The target was Ycf53, an uncharacterized protein from the red alga Cyanidium caldarium; the sequence used may represent just one domain. The site considered here consisted mostly of loops, with a few helical residues.

Target sequence: MNRIRFISLILNLDSCDSNIQEYSRLAYVHDLNKLMDENFVSLLLIILKLAKNSKRLQPTYHNVYLFNLLKSYALSEIDGYVLGHFSRGFVNTLMHYKNAQYETLESLLSANNFFEANKFTQQILLELAGEQSKQRNWMYFTDVHSINHQSVSDLNHLWELYSQGNFGFSIQKRIWISVNKNWKKFWKKIGWINSNSKWLKYPGEFMWAVNAPPGHLPLFNQLRGVYVLEFIFDYYL

Starting antibody Fv: VH: QVQLVQSGAEVKKPGASVKVSCETSGYTFTSYGISWVRQAPGHGLEWMGWISAYNGDTNYAQKLQGRVTMTTDTSTSTAYMELRSLRSDDTAVYYCARDEWFGDYYFDYWGQGTLVTVSS VL: DIQMTQSPSSVSASVGDRVTITCRASQGISSWLAWFQHKPGKAPKLLIYAASSLQSGVPSRFSGSGSGTDFTLTISSLQPEDFATYYCQQANSYPLTFGQGTRLEIK

Predicted structure:
């Protein structure tokens, strides 16, 4: 990968960007450390700020990953100034999400804190399901009908973007369909049960990293069956 | 180390009520369910019902519906089972048992049992 | 309700014997079945979950098999500590139900 290709990816100008696959998702990681110096990082952050102001920049797997990586290399006052324009989080800034909790969720995901991001996702879902779900600290099956479609879509989008397409309810739905909606095969494929069909024990047996099986996160506690998760898959995604 | 410690043996007259406690330790109480299982003398195991320590939701065996109430106290990590309108055929050893995370119905750890004797 | 029927109701066997206990569900329960060991004066102990998965700390001489309606617990070489009553339990749907038990005795 060269610097021109990098700029093209971060600006979402590559014509193959619409076909985000496993190869393109991670293909540039090894080359990035070779390209990075203080001047190039500053240039890329300035380009991102200008692209933000154009209102045409959309978050993608590539530019979310690149922005996170650039933050780890940022070393100058110029970088600090430019990063201040993304203080709400890269995706929240570009998408103008109104729920302040999505800023917290994005912060957790951008830090690769998938454990806390998972816990916070459960809190967000409970609040979206209404007052009774929030007070009970869990979602009864009829409460799921109260959740706003856009809110679920936005929540899922953050998970997809910060996991390079590995996590999110949409990824789980795709896997569930691929096994003909067979729940036992689904749970094995996303890694919630082991090869002996035993449920993994929370939290220590789950994988809290992007190298977990596709669809491994977020977790969803199914007390008495799969109704809430099935409703999310069928009606919100 | 996971432990479930139950209250002591009780002797009751027909028509009375009994409330058995199950104090848990060594795990995150709210991440699991608690089932209650009893064994009458000369009989096998009988599931009585289940309560989620996560949300307080319950499911009772139909035979006991209307006579049983299961509750939890998250501040003490304790589950309770109350059986009302006791009959002589309610004489049994009563167990609490923990259910696994994401797996309803596999009881990996059990309390020591509580003998309840109902006699005239 | 799903009825669980165990066979036999009792078995006499010697140390070193291979013992097989069967459990039949009144309707399909997929692989949602557990096996328990119960000794007098002690709490039941989980041996097998999900029909064939060995619980942590349970000796490898215990094994489970089956799916659908027919399930089997096998003890490959009996030890003195294995003499107990064994229960199957379906985990498919409420109400949860146990088999009537199989008592394993010294011959």

H: and L: mark the binder's heavy and light chains, each numbered sequentially, and unprefixed residues belong to the target. Every structure and outcome here came from computation, and none was measured at the bench. Each trial was compared with the incumbent, the best design up to that point, beginning with a starting Fv that could not be placed reliably on the target.

In trial 1, the binder with H:W101→K, L:S30→E and L:W32→F was predicted to bind as poorly as the incumbent. Neither had a credible pose, so there were no contacts to interpret, and the replacements were dropped.

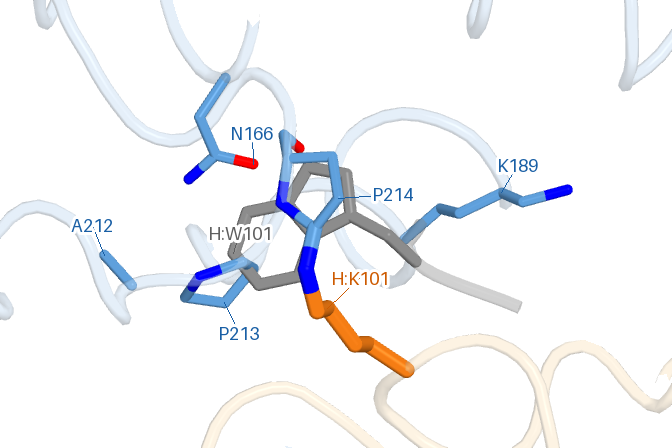
H:W101→K near K189 and P213, with the old binder overlaid on the new pose (old side chain gray, new orange, target residues blue). Only one of the repeated predictions is pictured each time, with dashes for its possible hydrogen bonds; the text counts only contacts that most of the models share.

Introduced in trial 2, H:S31→E, H:G33→D and H:D104→E were neutral for modelled binding. The more acidic heavy-chain loops still found no convincing placement, and the starting design stayed.

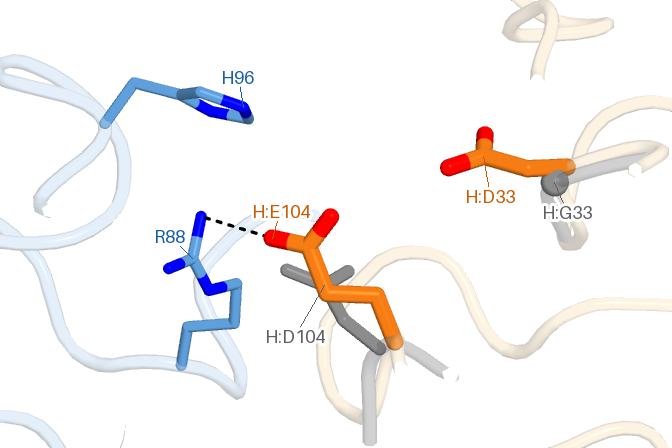
H:D104→E and H:G33→D with target residues R88 and H96, the old binder overlaid on the new pose.

For trial 3, the call on H:D104→E, H:Y105→D, H:Y106→A and H:Y109→I was that predicted binding went sharply up. A defined pose emerged, with H:E104 lying against F115 and forming a salt bridge with K119. Glutamate's extra methylene may have helped it reach, although the same replacement had not rescued trial 2. The other three positions made no consistent contact. All four replacements were carried forward.

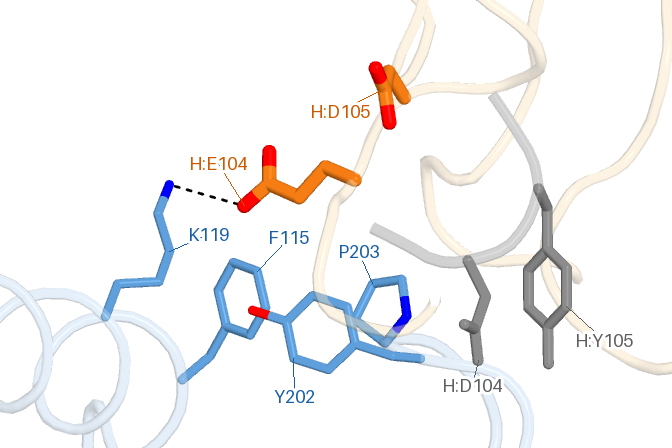
H:D104→E and H:Y105→D with F115, K119, Y202 and P203, the old binder overlaid on the new pose.

The trial 4 variant, H:S31→E with H:F102→Y, behaved in the model as a probably compromised binder and was set aside. H:E31 kept serine's contacts with W138 and R224 and added a hydrogen bond to W138. H:F102 had nestled against Q122, Y202, L219 and N221; tyrosine gave up the first two while gaining F220 and a hydrogen bond to its backbone. A hydroxyl may have suited this largely nonpolar pocket poorly, but neither replacement was tested alone.

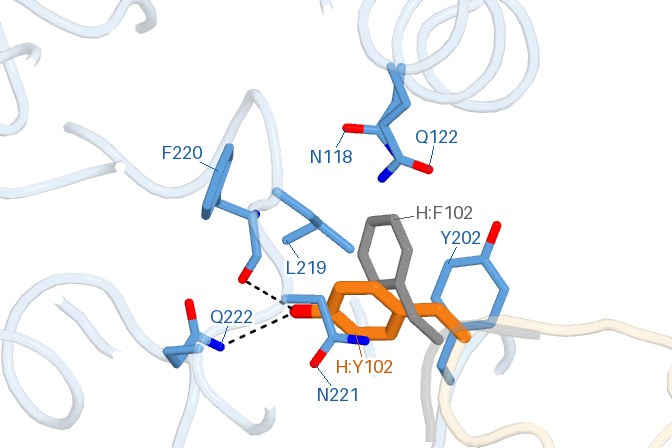
H:F102→Y among Q122, Y202, L219, F220 and N221.

With H:G33→A, L:A91→D and L:S93→R in trial 5, predicted affinity held about level. L:D91 exchanged a backbone hydrogen bond to K201 for a salt bridge, L:R93 leaned on E205 as serine had, and H:A33, like glycine, had no regular partner. Elsewhere, H:D57 lost its packing against W199. The incumbent stayed.

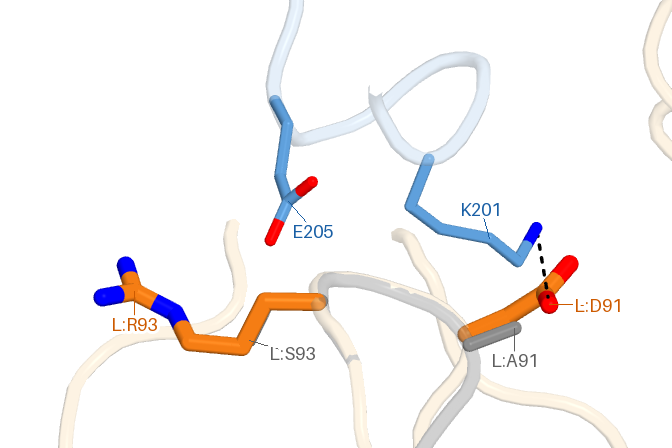
L:A91→D and L:S93→R beside K201 and E205.

In trial 6, the binder with H:S52→V, H:Y54→Q and L:Y94→E was expected to bind far less avidly than the incumbent. H:S52 had only grazed L223, but H:Y54 had covered L223, R224 and G225, and L:Y94 had engaged K201 and E205. Afterwards no reliable pose remained, and the variant was discarded. Losing two aromatic surfaces was a plausible cause, though the valine could also have contributed.

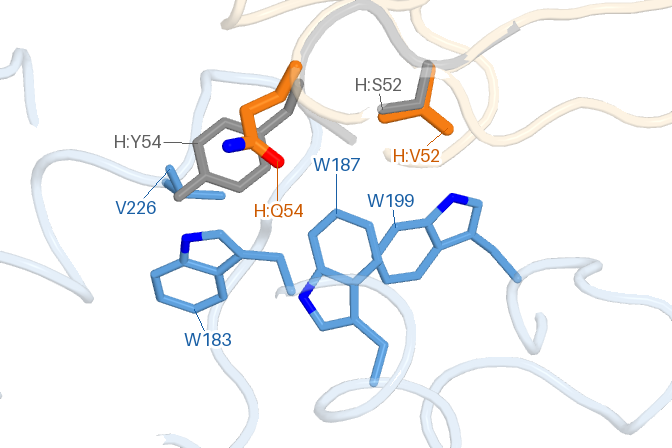
H:Y54→Q and H:S52→V with W183, W187, W199 and V226, the old binder overlaid on the new pose.

Introduced in trial 7, H:D105→Y, H:A106→Y and H:I109→Y were a setback for predicted binding. None of these positions held a stable target contact before or after, so contacts did not explain it. Restoring all three original tyrosines may have altered the shape of CDR-H3. The incumbent was retained.

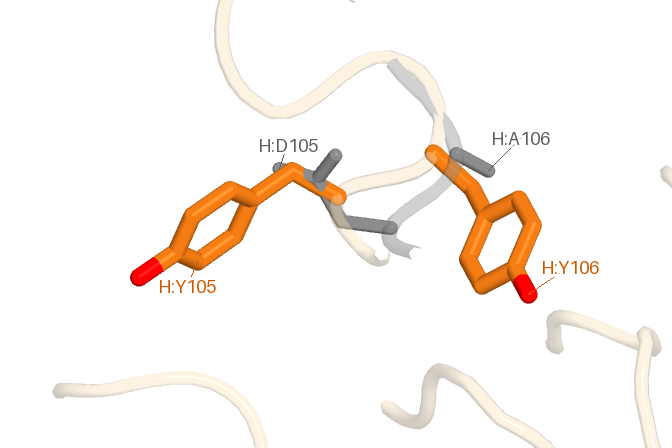
H:D105→Y and H:A106→Y, the old binder overlaid on the new pose, with no target residue near enough to draw.

For trial 8, the call on H:N55→F, L:A91→D and L:S93→R was that computed binding went up. Where asparagine had merely brushed L223, H:F55 packed against both L223 and W187. L:D91 again paired with K201, and L:R93 rested on E205. Since that light-chain pair had brought no gain alongside H:G33→A, the new ring on a hydrophobic patch was the likeliest contributor. All three entered the incumbent.

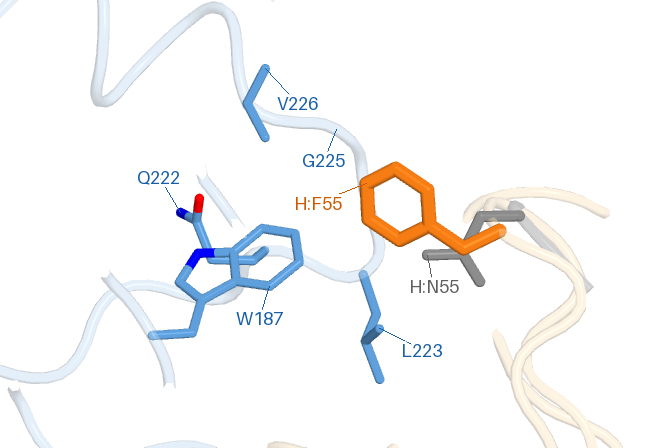
H:N55→F near W187, Q222, L223 and V226.

The trial 9 variant, H:A106→D with L:N92→H, behaved as a compromised binder in the prediction and was dropped. H:D106 formed a salt bridge with K201 where alanine had no partner, and L:R93 gained one with E205. However, L:H92 sat against G204 and lacked asparagine's backbone-to-backbone hydrogen bond with E205. That disturbance of CDR-L3 may have outweighed two new charge pairs.

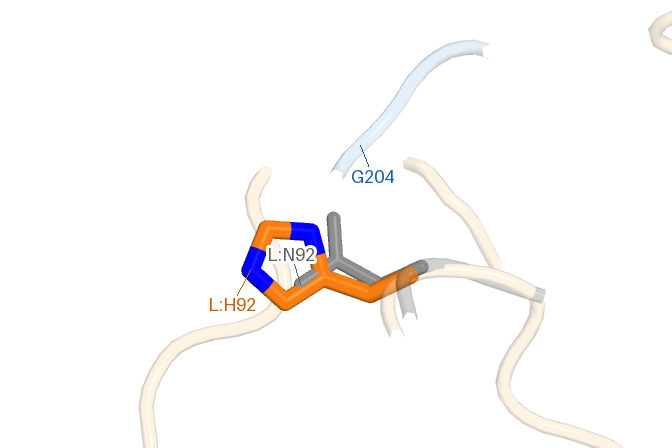
L:N92→H beside G204.

After H:Y32→Q, L:N92→Y and L:R93→N in trial 10, modelled affinity was roughly unchanged. H:Q32 lost faint contacts with W138 and R224. L:Y92 lay against P203 and G204, its backbone hydrogen bond moving from E205 to G204, and L:N93 shifted its packing the same way. Gains and losses elsewhere, including a new hydrogen bond from H:E100 to N221 and lost packing between H:Y54 and L223, apparently cancelled. The incumbent stood.

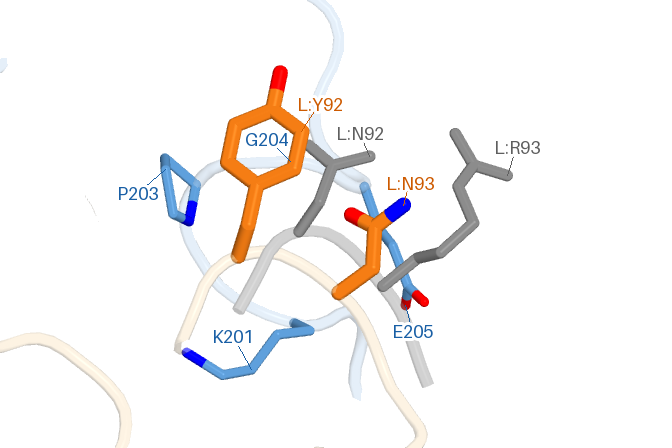
L:N92→Y and L:R93→N with K201, P203, G204 and E205.

In trial 11, the binder with H:F102→L and H:A106→D was predicted to bind more avidly than the incumbent. H:L102 kept Y202, L219 and N221 and traded polar Q122 for aromatic F206, while H:D106 again bridged to K201. H:W101 also reached W192, and L:N92 gained a backbone hydrogen bond with G204. The smaller, flexible leucine may have fitted the pocket better. Both replacements were kept, though the aspartate, now seen in one loss and one gain, was of uncertain value itself.

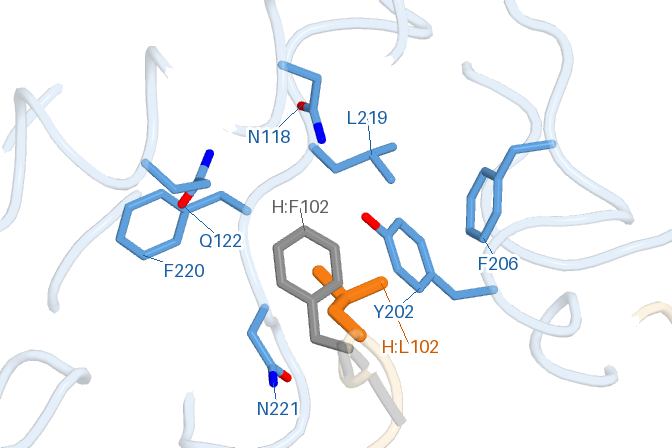
H:F102→L among Q122, Y202, F206, L219 and N221.

Introduced in trial 12, H:G103→S, H:D105→N, H:I109→Y, L:A50→S and L:D91→Y were a slight improvement for predicted binding. L:Y91 surrendered the K201 salt bridge to pack against P203, a common pairing of aromatic ring and proline. With H:D106 already serving K201, a second acid may have been dispensable. H:S103 skimmed Y202 as glycine had, and the other three remained without lasting contacts. H:E104 gained packing against K119, and the backbone bond of L:N92 switched from G204 to E205. All five were adopted, with the credit unresolved.

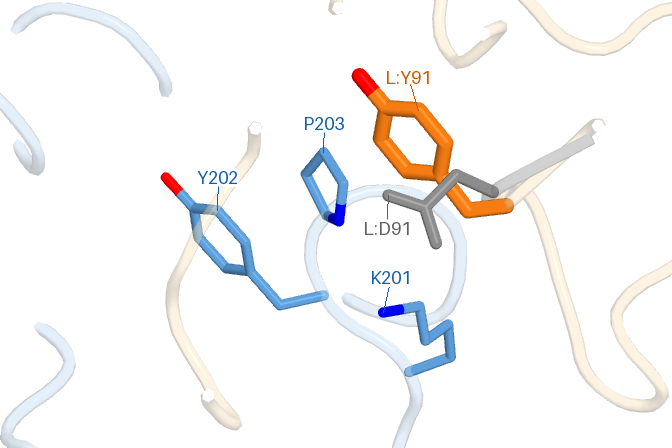
L:D91→Y beside K201, Y202 and P203.

For trial 13, the call on H:L102→I was that expected binding stayed flat. Isoleucine retained Y202, L219 and N221 but lost F206 and F220, and a few contacts slipped elsewhere. The pocket seemed to tolerate either aliphatic shape, and leucine stayed.

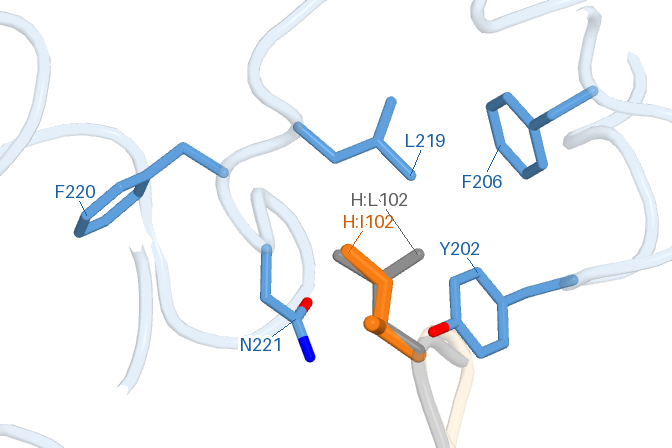
H:L102→I among Y202, F206, L219, F220 and N221.

The trial 14 variant, L:R93→K, behaved in the model as a binder equivalent to the incumbent. Lysine lay against E205 just as arginine had, and L:W32 picked up G204. Either long, positive side chain appeared acceptable beside that glutamate, and arginine was retained.

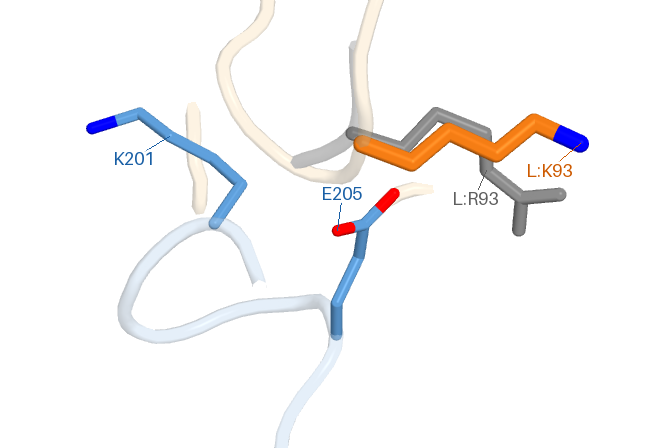
L:R93→K near K201 and E205.

As a result of H:Y54→D, H:E100→Q and L:L96→A in trial 15, predicted affinity decreased. H:D54 only grazed L223 and G225, where tyrosine had packed across L223 to G225. H:Q100 reduced the R224 salt bridge to a hydrogen bond, and L:A96 no longer reached K201. H:S52 and H:F55 also came off L223. New contacts, including a salt bridge from H:D57 to K184, apparently did not compensate, and the set was rejected without any one replacement being singled out.

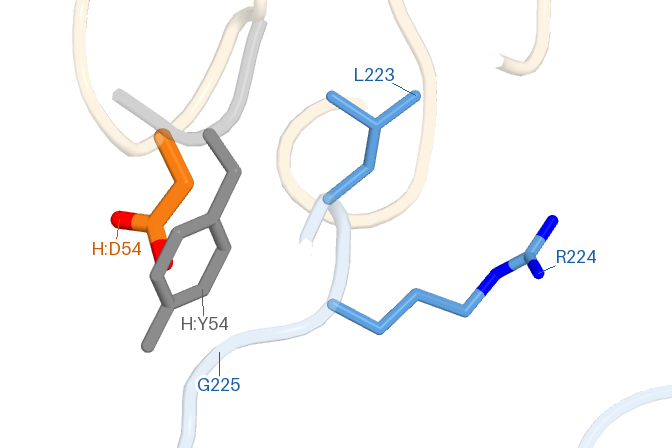
H:Y54→D beside L223, R224 and G225.

The best design overall came from trial 12, with a confidently modelled interface and far better predicted binding than the start. Its net replacements were H:N55→F, H:F102→L, H:G103→S, H:D104→E, H:Y105→N, H:Y106→D, L:A50→S, L:A91→Y and L:S93→R.

Final sequence: VH: QVQLVQSGAEVKKPGASVKVSCETSGYTFTSYGISWVRQAPGHGLEWMGWISAYFGDTNYAQKLQGRVTMTTDTSTSTAYMELRSLRSDDTAVYYCARDEWLSENDFDYWGQGTLVTVSS VL: DIQMTQSPSSVSASVGDRVTITCRASQGISSWLAWFQHKPGKAPKLLIYSASSLQSGVPSRFSGSGSGTDFTLTISSLQPEDFATYYCQQYNRYPLTFGQGTRLEIK

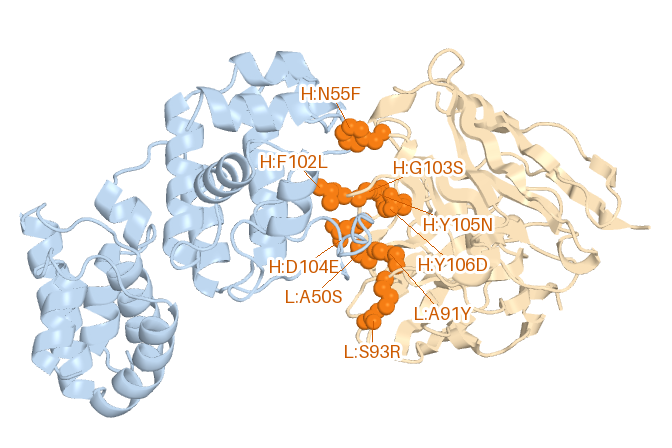
The whole final complex, target pale blue and binder pale orange, with side chains that differ from the start as orange spheres.

The predictions favored a hydrophobic core: H:W101 against W192, W199, F206 and L223, with leucine or isoleucine at H:102 beside Y202 and L219. Aromatic rings surrounded it, with H:W50, H:Y54 and H:F55 around L223, L:W32 and L:Y91 on P203, and L:Y94 on K201. Acids met the target's positive residues, pairing H:E100 with R224, H:E104 with K119 and H:D106 with K201. L:N92 supplied a backbone hydrogen bond to E205, while L:93 tolerated several side chains.

The changes to avoid, all seen only in combinations, were polar replacements for H:Y54 or L:Y94, neutralizing H:E100 while shortening L:L96, histidine at L:92, tyrosines at H:105, H:106 and H:109 together, and probably tyrosine at H:102. Extra salt bridges or hydrogen bonds did not reliably improve predicted binding when existing packing or backbone pairing was lost.